Interviewer: The target is a DUF4833 domain-containing protein from the Chryseobacterium group: MKLLLLFVCFISIQICKSQTNYPTPDKKGNHLFYIQHSDNHNTFMYDAVMDGKNISEKNPINIYRILYNENAEVKPLTMIQNSMAYGINFKKIDDNFFEFSLKGQKTLKLYLAFNNQQKPAVFLTVNGNKIYLEKMFIQLKNSGLKPSADYILLTGKDFETGKNVSEKVKI

The starting nanobody, numbered sequentially along its chain, is: QVQLQESGGGLVQAGGSLRLSCAVSGIDVNKLTVYWYRQAPGKQRELVAIIFSPDMTYYADSAKGRFTISRDNTKNTVYLQMDNLKPEDTAVYYCNAGEGIKHYWGQGTQVTVSS

Backbone model:
Amino acid sequence: MKLLLLFVCFISIQICKSQTNYPTPDKKGNHLFYIQHSDNHNTFMYDAVMDGKNISEKNPINIYRILYNENAEVKPLTMIQNSMAYGINFKKIDDNFFEFSLKGQKTLKLYLAFNNQQKPAVFLTVNGNKIYLEKMFIQLKNSGLKPSADYILLTGKDFETGKNVSEKVKI
Amino acid sequence: QVQLQESGGGLVQAGGSLRLSCAVSGIDVNKLTVYWYRQAPGKQRELVAIIFSPDMTYYADSAKGRFTISRDNTKNTVYLQMDNLKPEDTAVYYCNAGEGIKHYWGQGTQVTVSS
Repeated sequence: MKLLLLFVCFISIQICKSQTNYPTPDKKGNHLFYIQHSDNHNTFMYDAVMDGKNISEKNPINIYRILYNENAEVKPLTMIQNSMAYGINFKKIDDNFFEFSLKGQKTLKLYLAFNNQQKPAVFLTVNGNKIYLEKMFIQLKNSGLKPSADYILLTGKDFETGKNVSEKVKI
Repeated sequence: QVQLQESGGGLVQAGGSLRLSCAVSGIDVNKLTVYWYRQAPGKQRELVAIIFSPDMTYYADSAKGRFTISRDNTKNTVYLQMDNLKPEDTAVYYCNAGEGIKHYWGQGTQVTVSS
């Protein structure tokens, strides 16, 4: 009985450390991935923009916020958020294939294309793994006047196995 | 330590073919996204091709139909087969590979296409 209880407690402790208090936004339509931070629950949503059956060439990703700390109000990015952090630099590589990065983290290259189910998806190679990205969790160093990223946890599905994966990128 | 080494460049007549190699050490090549870039004198470096997996390869417009990127996991090497070469293809060709925020570059290999 004590060994079984210790095993259950160990599993529960790991689950509690996996952001159990954070909301999971509803995944609708052409949702790609979302970003959350260690200091609040407000969520940055990244959705594919379609032009007919194709991903929009001029504006492939729509970005908006769900302000869970403010009654889950939906708002666009502010001008500064778009230009300095959560907006994207992107380049069309081929039809329905884009390379992009966040303006706040230009070295993290992300790719937008259709997955095997013909749905738009974001993917990357990180720490030797190829994954379909679902979530970025940004761990901040300090919560003071000028917080900075310590690391990013990238969560998603393994390309080949479809299993859940989480990969840490130290900033 | 991940290292990339290009080879297979040289002088070739227009209409000819070359096969570039990017040998990877320090990591299995199947765990990387691998790129070929090129830079002609006085020009900006430009993307030529990407291999994400055997079934996910992509090409710049200048390379489509003439160049083929491929991977041999047994040799831990990525190739760029260049066919129907034109003088405009003259450049230093660079292998680049990335994972997360980490990017690795080779030293480059010169390709010269004479008319």

Every structure and change in binding here is predicted, not measured.

What is your verdict on binder mutations L32T and G98L together?

Designer: Unfavourable; predicted binding falls sharply. Beforehand, L32 in CDR1 hydrogen-bonds through its backbone to target K130, and G98 in CDR3 grazes target T125. The mutant cannot be placed reliably on the target, and neither mutation can be blamed alone.

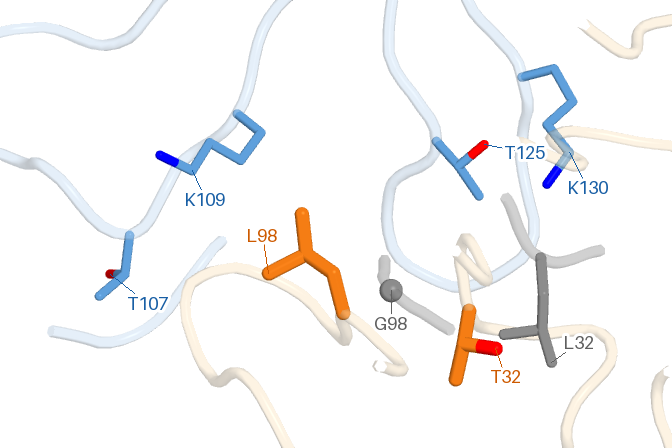
L32T and G98L near target K109, T125 and K130, with old side chains gray, new ones orange and target residues blue. Only one of the repeated predictions is pictured each time, with dashes for its possible hydrogen bonds; the discussion ignores those that don't recur across predictions.

Interviewer: Is F52D expected to keep, gain or lose binding?

Designer: Likely to lose a great deal. F52 in CDR2 rests against target Y111, F123, L124, K130 and F159. With aspartate, no convincing complex emerges, probably because a small, charged group suits this largely hydrophobic patch poorly.

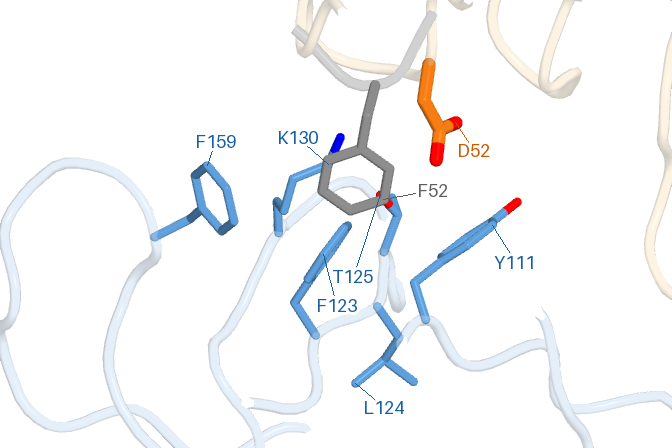
F52D with target Y111, F123, L124 and F159.

Interviewer: Does K31L make the nanobody bind better?

Designer: No, it is predicted to bind worse. Both lysine and leucine at this CDR1 position lie against target G128, so the contacts leave the loss unexplained.

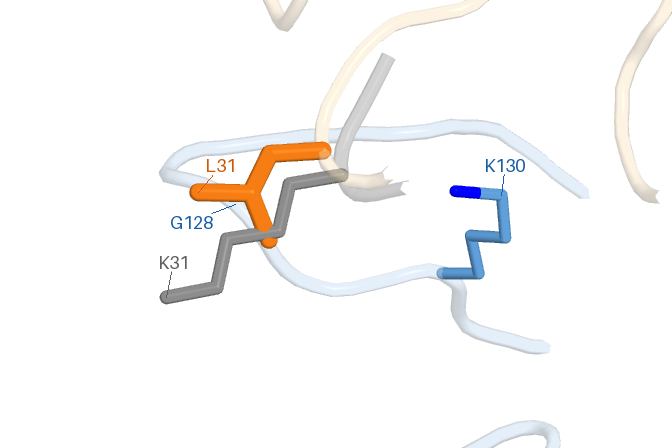
K31L with target G128 and K130.

Interviewer: Would Y58K bind any differently from the starting design?

Designer: Yes, more strongly in the prediction, and it becomes the working design. Lysine preserves this CDR2 position's contact with target F97, plausibly through its hydrocarbon stem. Binder I50 also gains contact with target Y111, which may contribute.

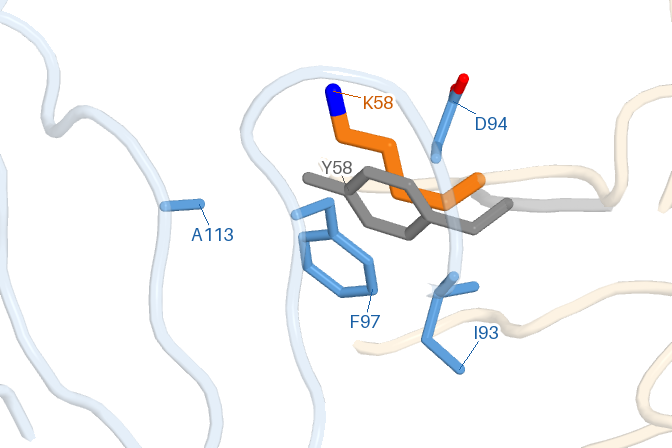
Y58K with target I93, D94 and F97.

Interviewer: How do you judge E99N in the binder?

Designer: Strongly unfavourable for computed binding. This CDR3 glutamate touches target T125 and hydrogen-bonds to the backbone of target N127 and G128. Asparagine yields no dependable binding arrangement. Perhaps the shorter side chain cannot hold the loop in place in this particular sequence context.

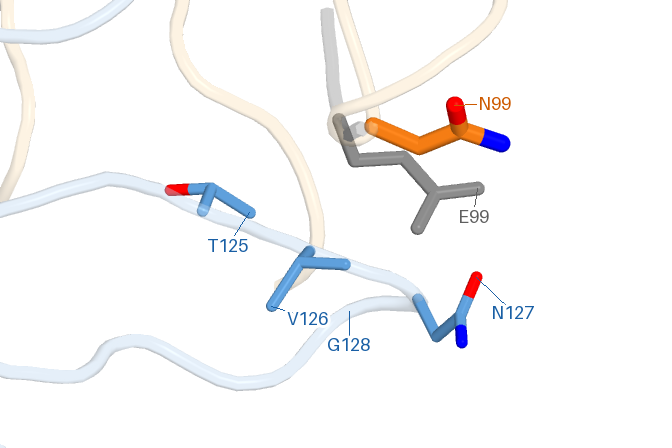
Binder E99N with target T125, N127 and G128.

Interviewer: Should G100Y keep, gain or lose binding?

Designer: Likely to lose it, by a wide margin. G100 in CDR3 makes a backbone-to-backbone hydrogen bond with T125 on a target strand. The mutant's placement is uncertain; a bulky ring may obstruct that close approach, or the loop may need glycine's flexibility.

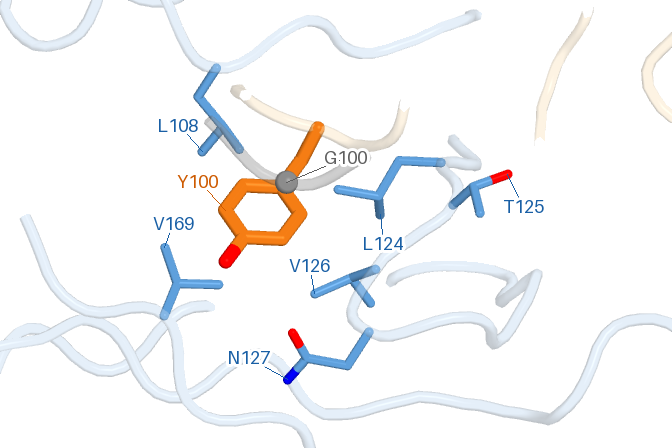
G100Y with target L124, T125, V126 and N127.

Interviewer: Does I101Y improve binding?

Designer: No, predicted binding stays about the same, so isoleucine remains. I101 in CDR3 nestles against target T107, L108 and V169. Tyrosine retains these, reaches target I171 and hydrogen-bonds to target Q105, yet the extra contacts bring no clear benefit.

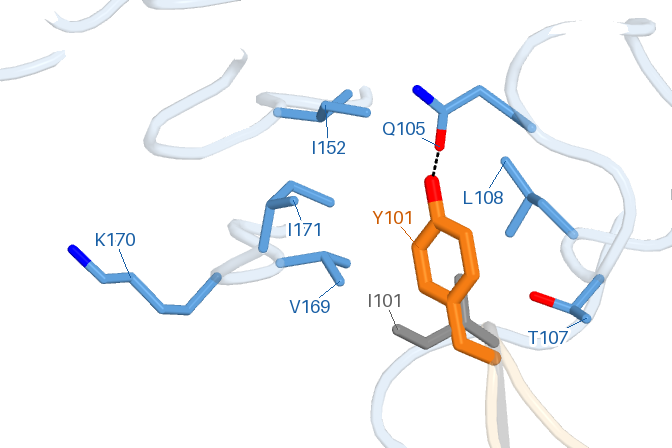
I101Y with target Q105, T107, L108, V169 and I171.

Interviewer: Would G98D bind differently from the working design?

Designer: Yes, it is expected to bind more strongly, and it is carried forward. Glycine only grazes target T125, while aspartate also brushes target K109 and Y111. Attraction to that lysine might help, but the contacts are faint and packing shifts elsewhere, so the cause is unclear.

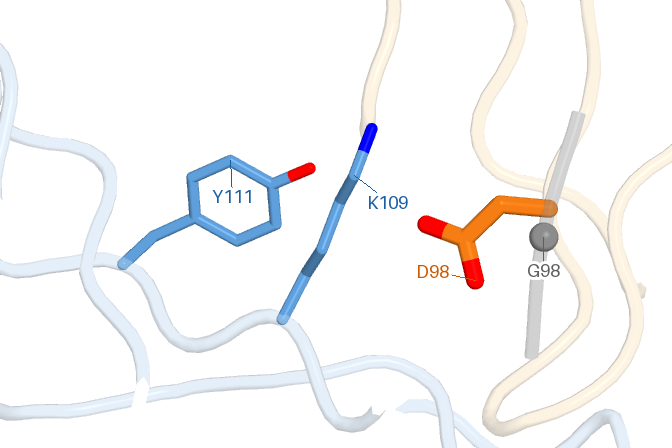
G98D with target K109 and Y111.

Interviewer: What is the verdict on T57I with D98V?

Designer: Very favourable; modelled binding rises greatly, and both join the working design. Valine settles against target K109, which aspartate only brushed, and binder T33 and Y35 gain packing against target Y111. Position 57 in CDR2 has no stable target contact before or after. Snugger packing around valine is a plausible reason, but an indirect effect of I57 cannot be excluded.

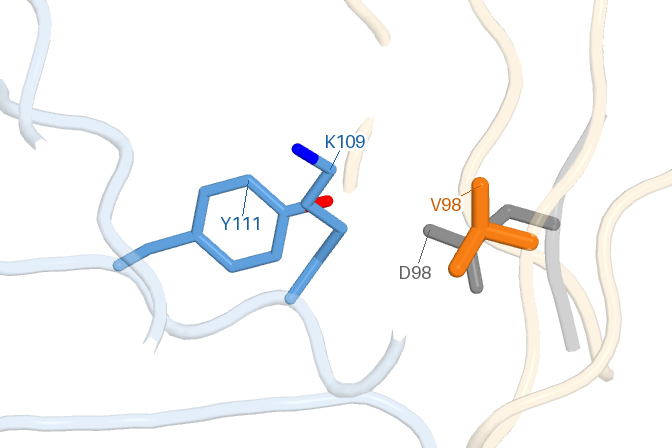
D98V with target K109 and Y111.

Interviewer: Do you expect I101E to keep, gain or lose binding?

Designer: Likely to lose binding. Glutamate still meets target T107 and V169 but gives up isoleucine's contact with target L108. A charge is probably costly beside these hydrophobic side chains.

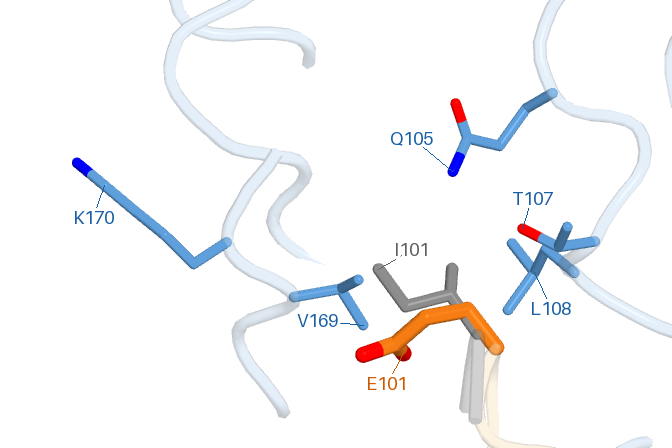
I101E with target T107, L108 and V169.

Interviewer: Does Y35R strengthen binding?

Designer: No, computed binding is about level, and tyrosine stays. Y35 in CDR1 packs against and hydrogen-bonds to the target's E99 and Y111. Arginine makes a salt bridge with that glutamate and keeps the bond to Y111, but binder F52, V98 and I101 each lose some packing, possibly cancelling any gain.

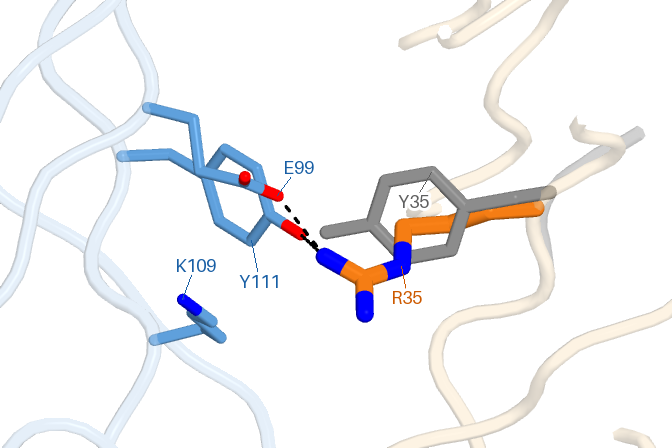
Y35R with target E99, K109 and Y111.

Interviewer: Would binder mutations M56V and E99N together change binding?

Designer: Yes, predicted binding is stronger, and both are kept. In CDR2, valine retains methionine's contacts with target F97 and F123 and adds F159. At 99, glutamate in the working design bonds to the backbone of target N127; asparagine bonds to the backbone of both N127 and G128 and rests against N127. E99N alone was very damaging earlier, so its effect seems to depend on the rest of the binder. Neither mutation can take sole credit.

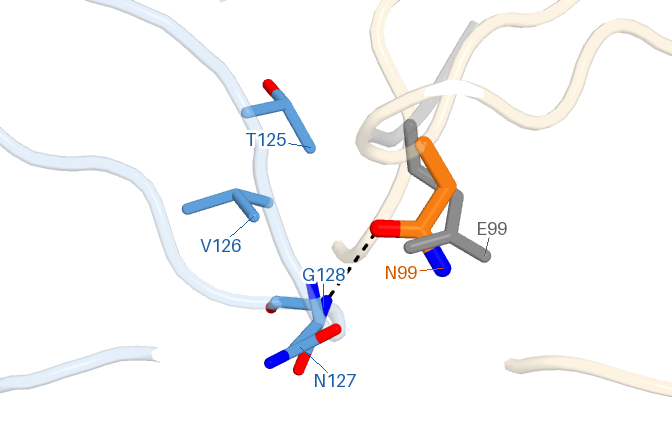
Binder E99N with target T125, V126, N127 and G128.

Interviewer: How do you rate N99Y with G100S?

Designer: Unfavourable; expected binding goes down. Tyrosine lies against target N127 and G128 without asparagine's hydrogen bonds. Serine touches target V126 and bonds to N127, but glycine's backbone bond to target T125 disappears. The lost bonds may outweigh the new contacts, though the two mutations' effects cannot be separated.

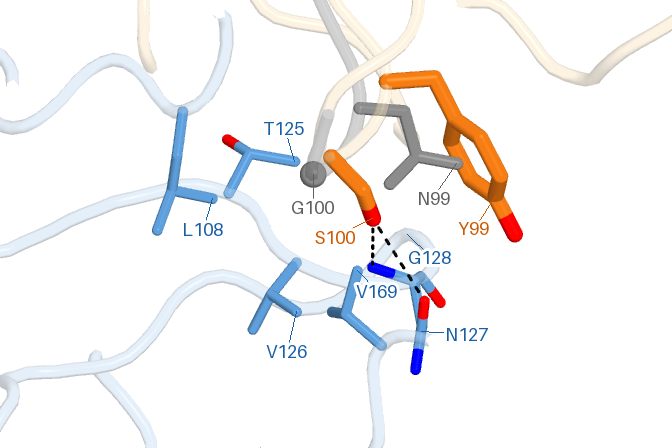
N99Y and G100S with target T125, V126, N127 and G128.

Interviewer: Is the design with Y59A and I101L likely to keep, gain or lose binding?

Designer: Likely to keep it, and neither mutation is adopted. Position 59 in CDR2 only skims target I93 with either residue. Leucine preserves isoleucine's contacts with target Q105, L108 and V169 but not T107, suggesting that another hydrophobic side chain can serve here.

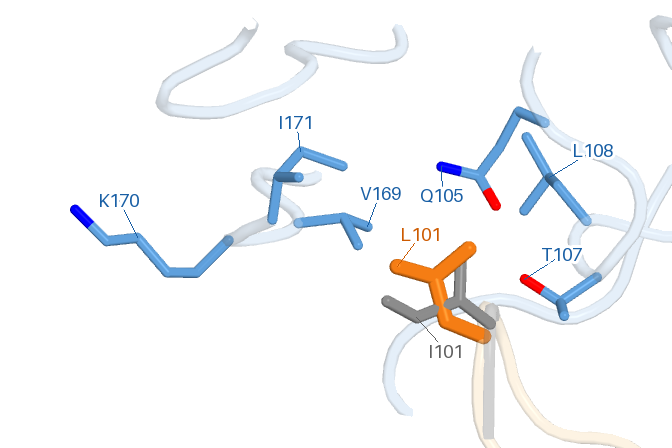
I101L with target Q105, T107, L108 and V169.

Interviewer: Would Y35K bind any differently from the working design?

Designer: No, essentially no differently in the prediction, so Y35 stays. Lysine exchanges tyrosine's hydrogen bonds to target E99 and Y111 for a salt bridge with that glutamate. As with arginine, pairing charges brings no evident advantage.

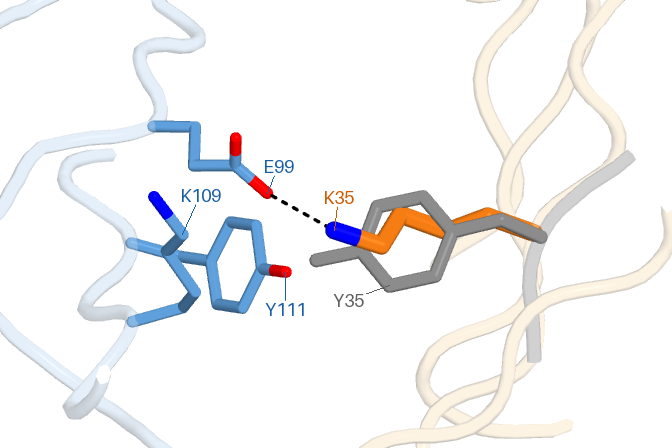
Y35K with target E99, K109 and Y111.

Interviewer: Which design is best overall?

Designer: The one carrying M56V, T57I, Y58K, G98V and E99N, which is predicted to bind far better than the start: QVQLQESGGGLVQAGGSLRLSCAVSGIDVNKLTVYWYRQAPGKQRELVAIIFSPDVIKYADSAKGRFTISRDNTKNTVYLQMDNLKPEDTAVYYCNAVNGIKHYWGQGTQVTVSS

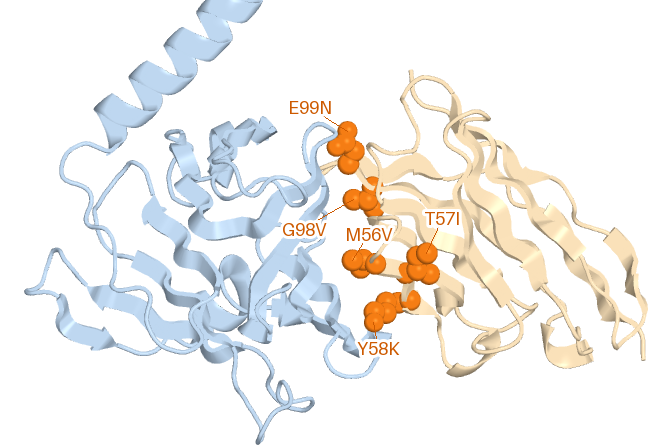
The whole final complex, with the target pale blue, the binder pale orange and side chains that differ from the start as orange spheres.

Interviewer: What does this target want from a binder?

Designer: The predictions favour hydrophobic cover for its strands. Binder F52 sits against target Y111, F123, L124 and F159, with binder V56 alongside and L47 and I50 against target I93. Lysine is preferred to tyrosine at binder position 58, beside target D94 and F97. Valine at 98, against target K109, is favoured in combination with isoleucine at 57.

They also favour hydrogen bonds along target residues 125 to 130, made by the backbones of binder N30, L32 and G100, by T33, and by a polar residue at 99, where asparagine suits the final context. Binder position 101 accepts isoleucine, leucine or tyrosine, and position 35 accepts tyrosine, arginine or lysine as a partner for target E99.

The predictions argue against acidic residues at binder positions 52 and 101, leucine at 31, tyrosine at 100, and the pairs L32T with G98L and N99Y with G100S.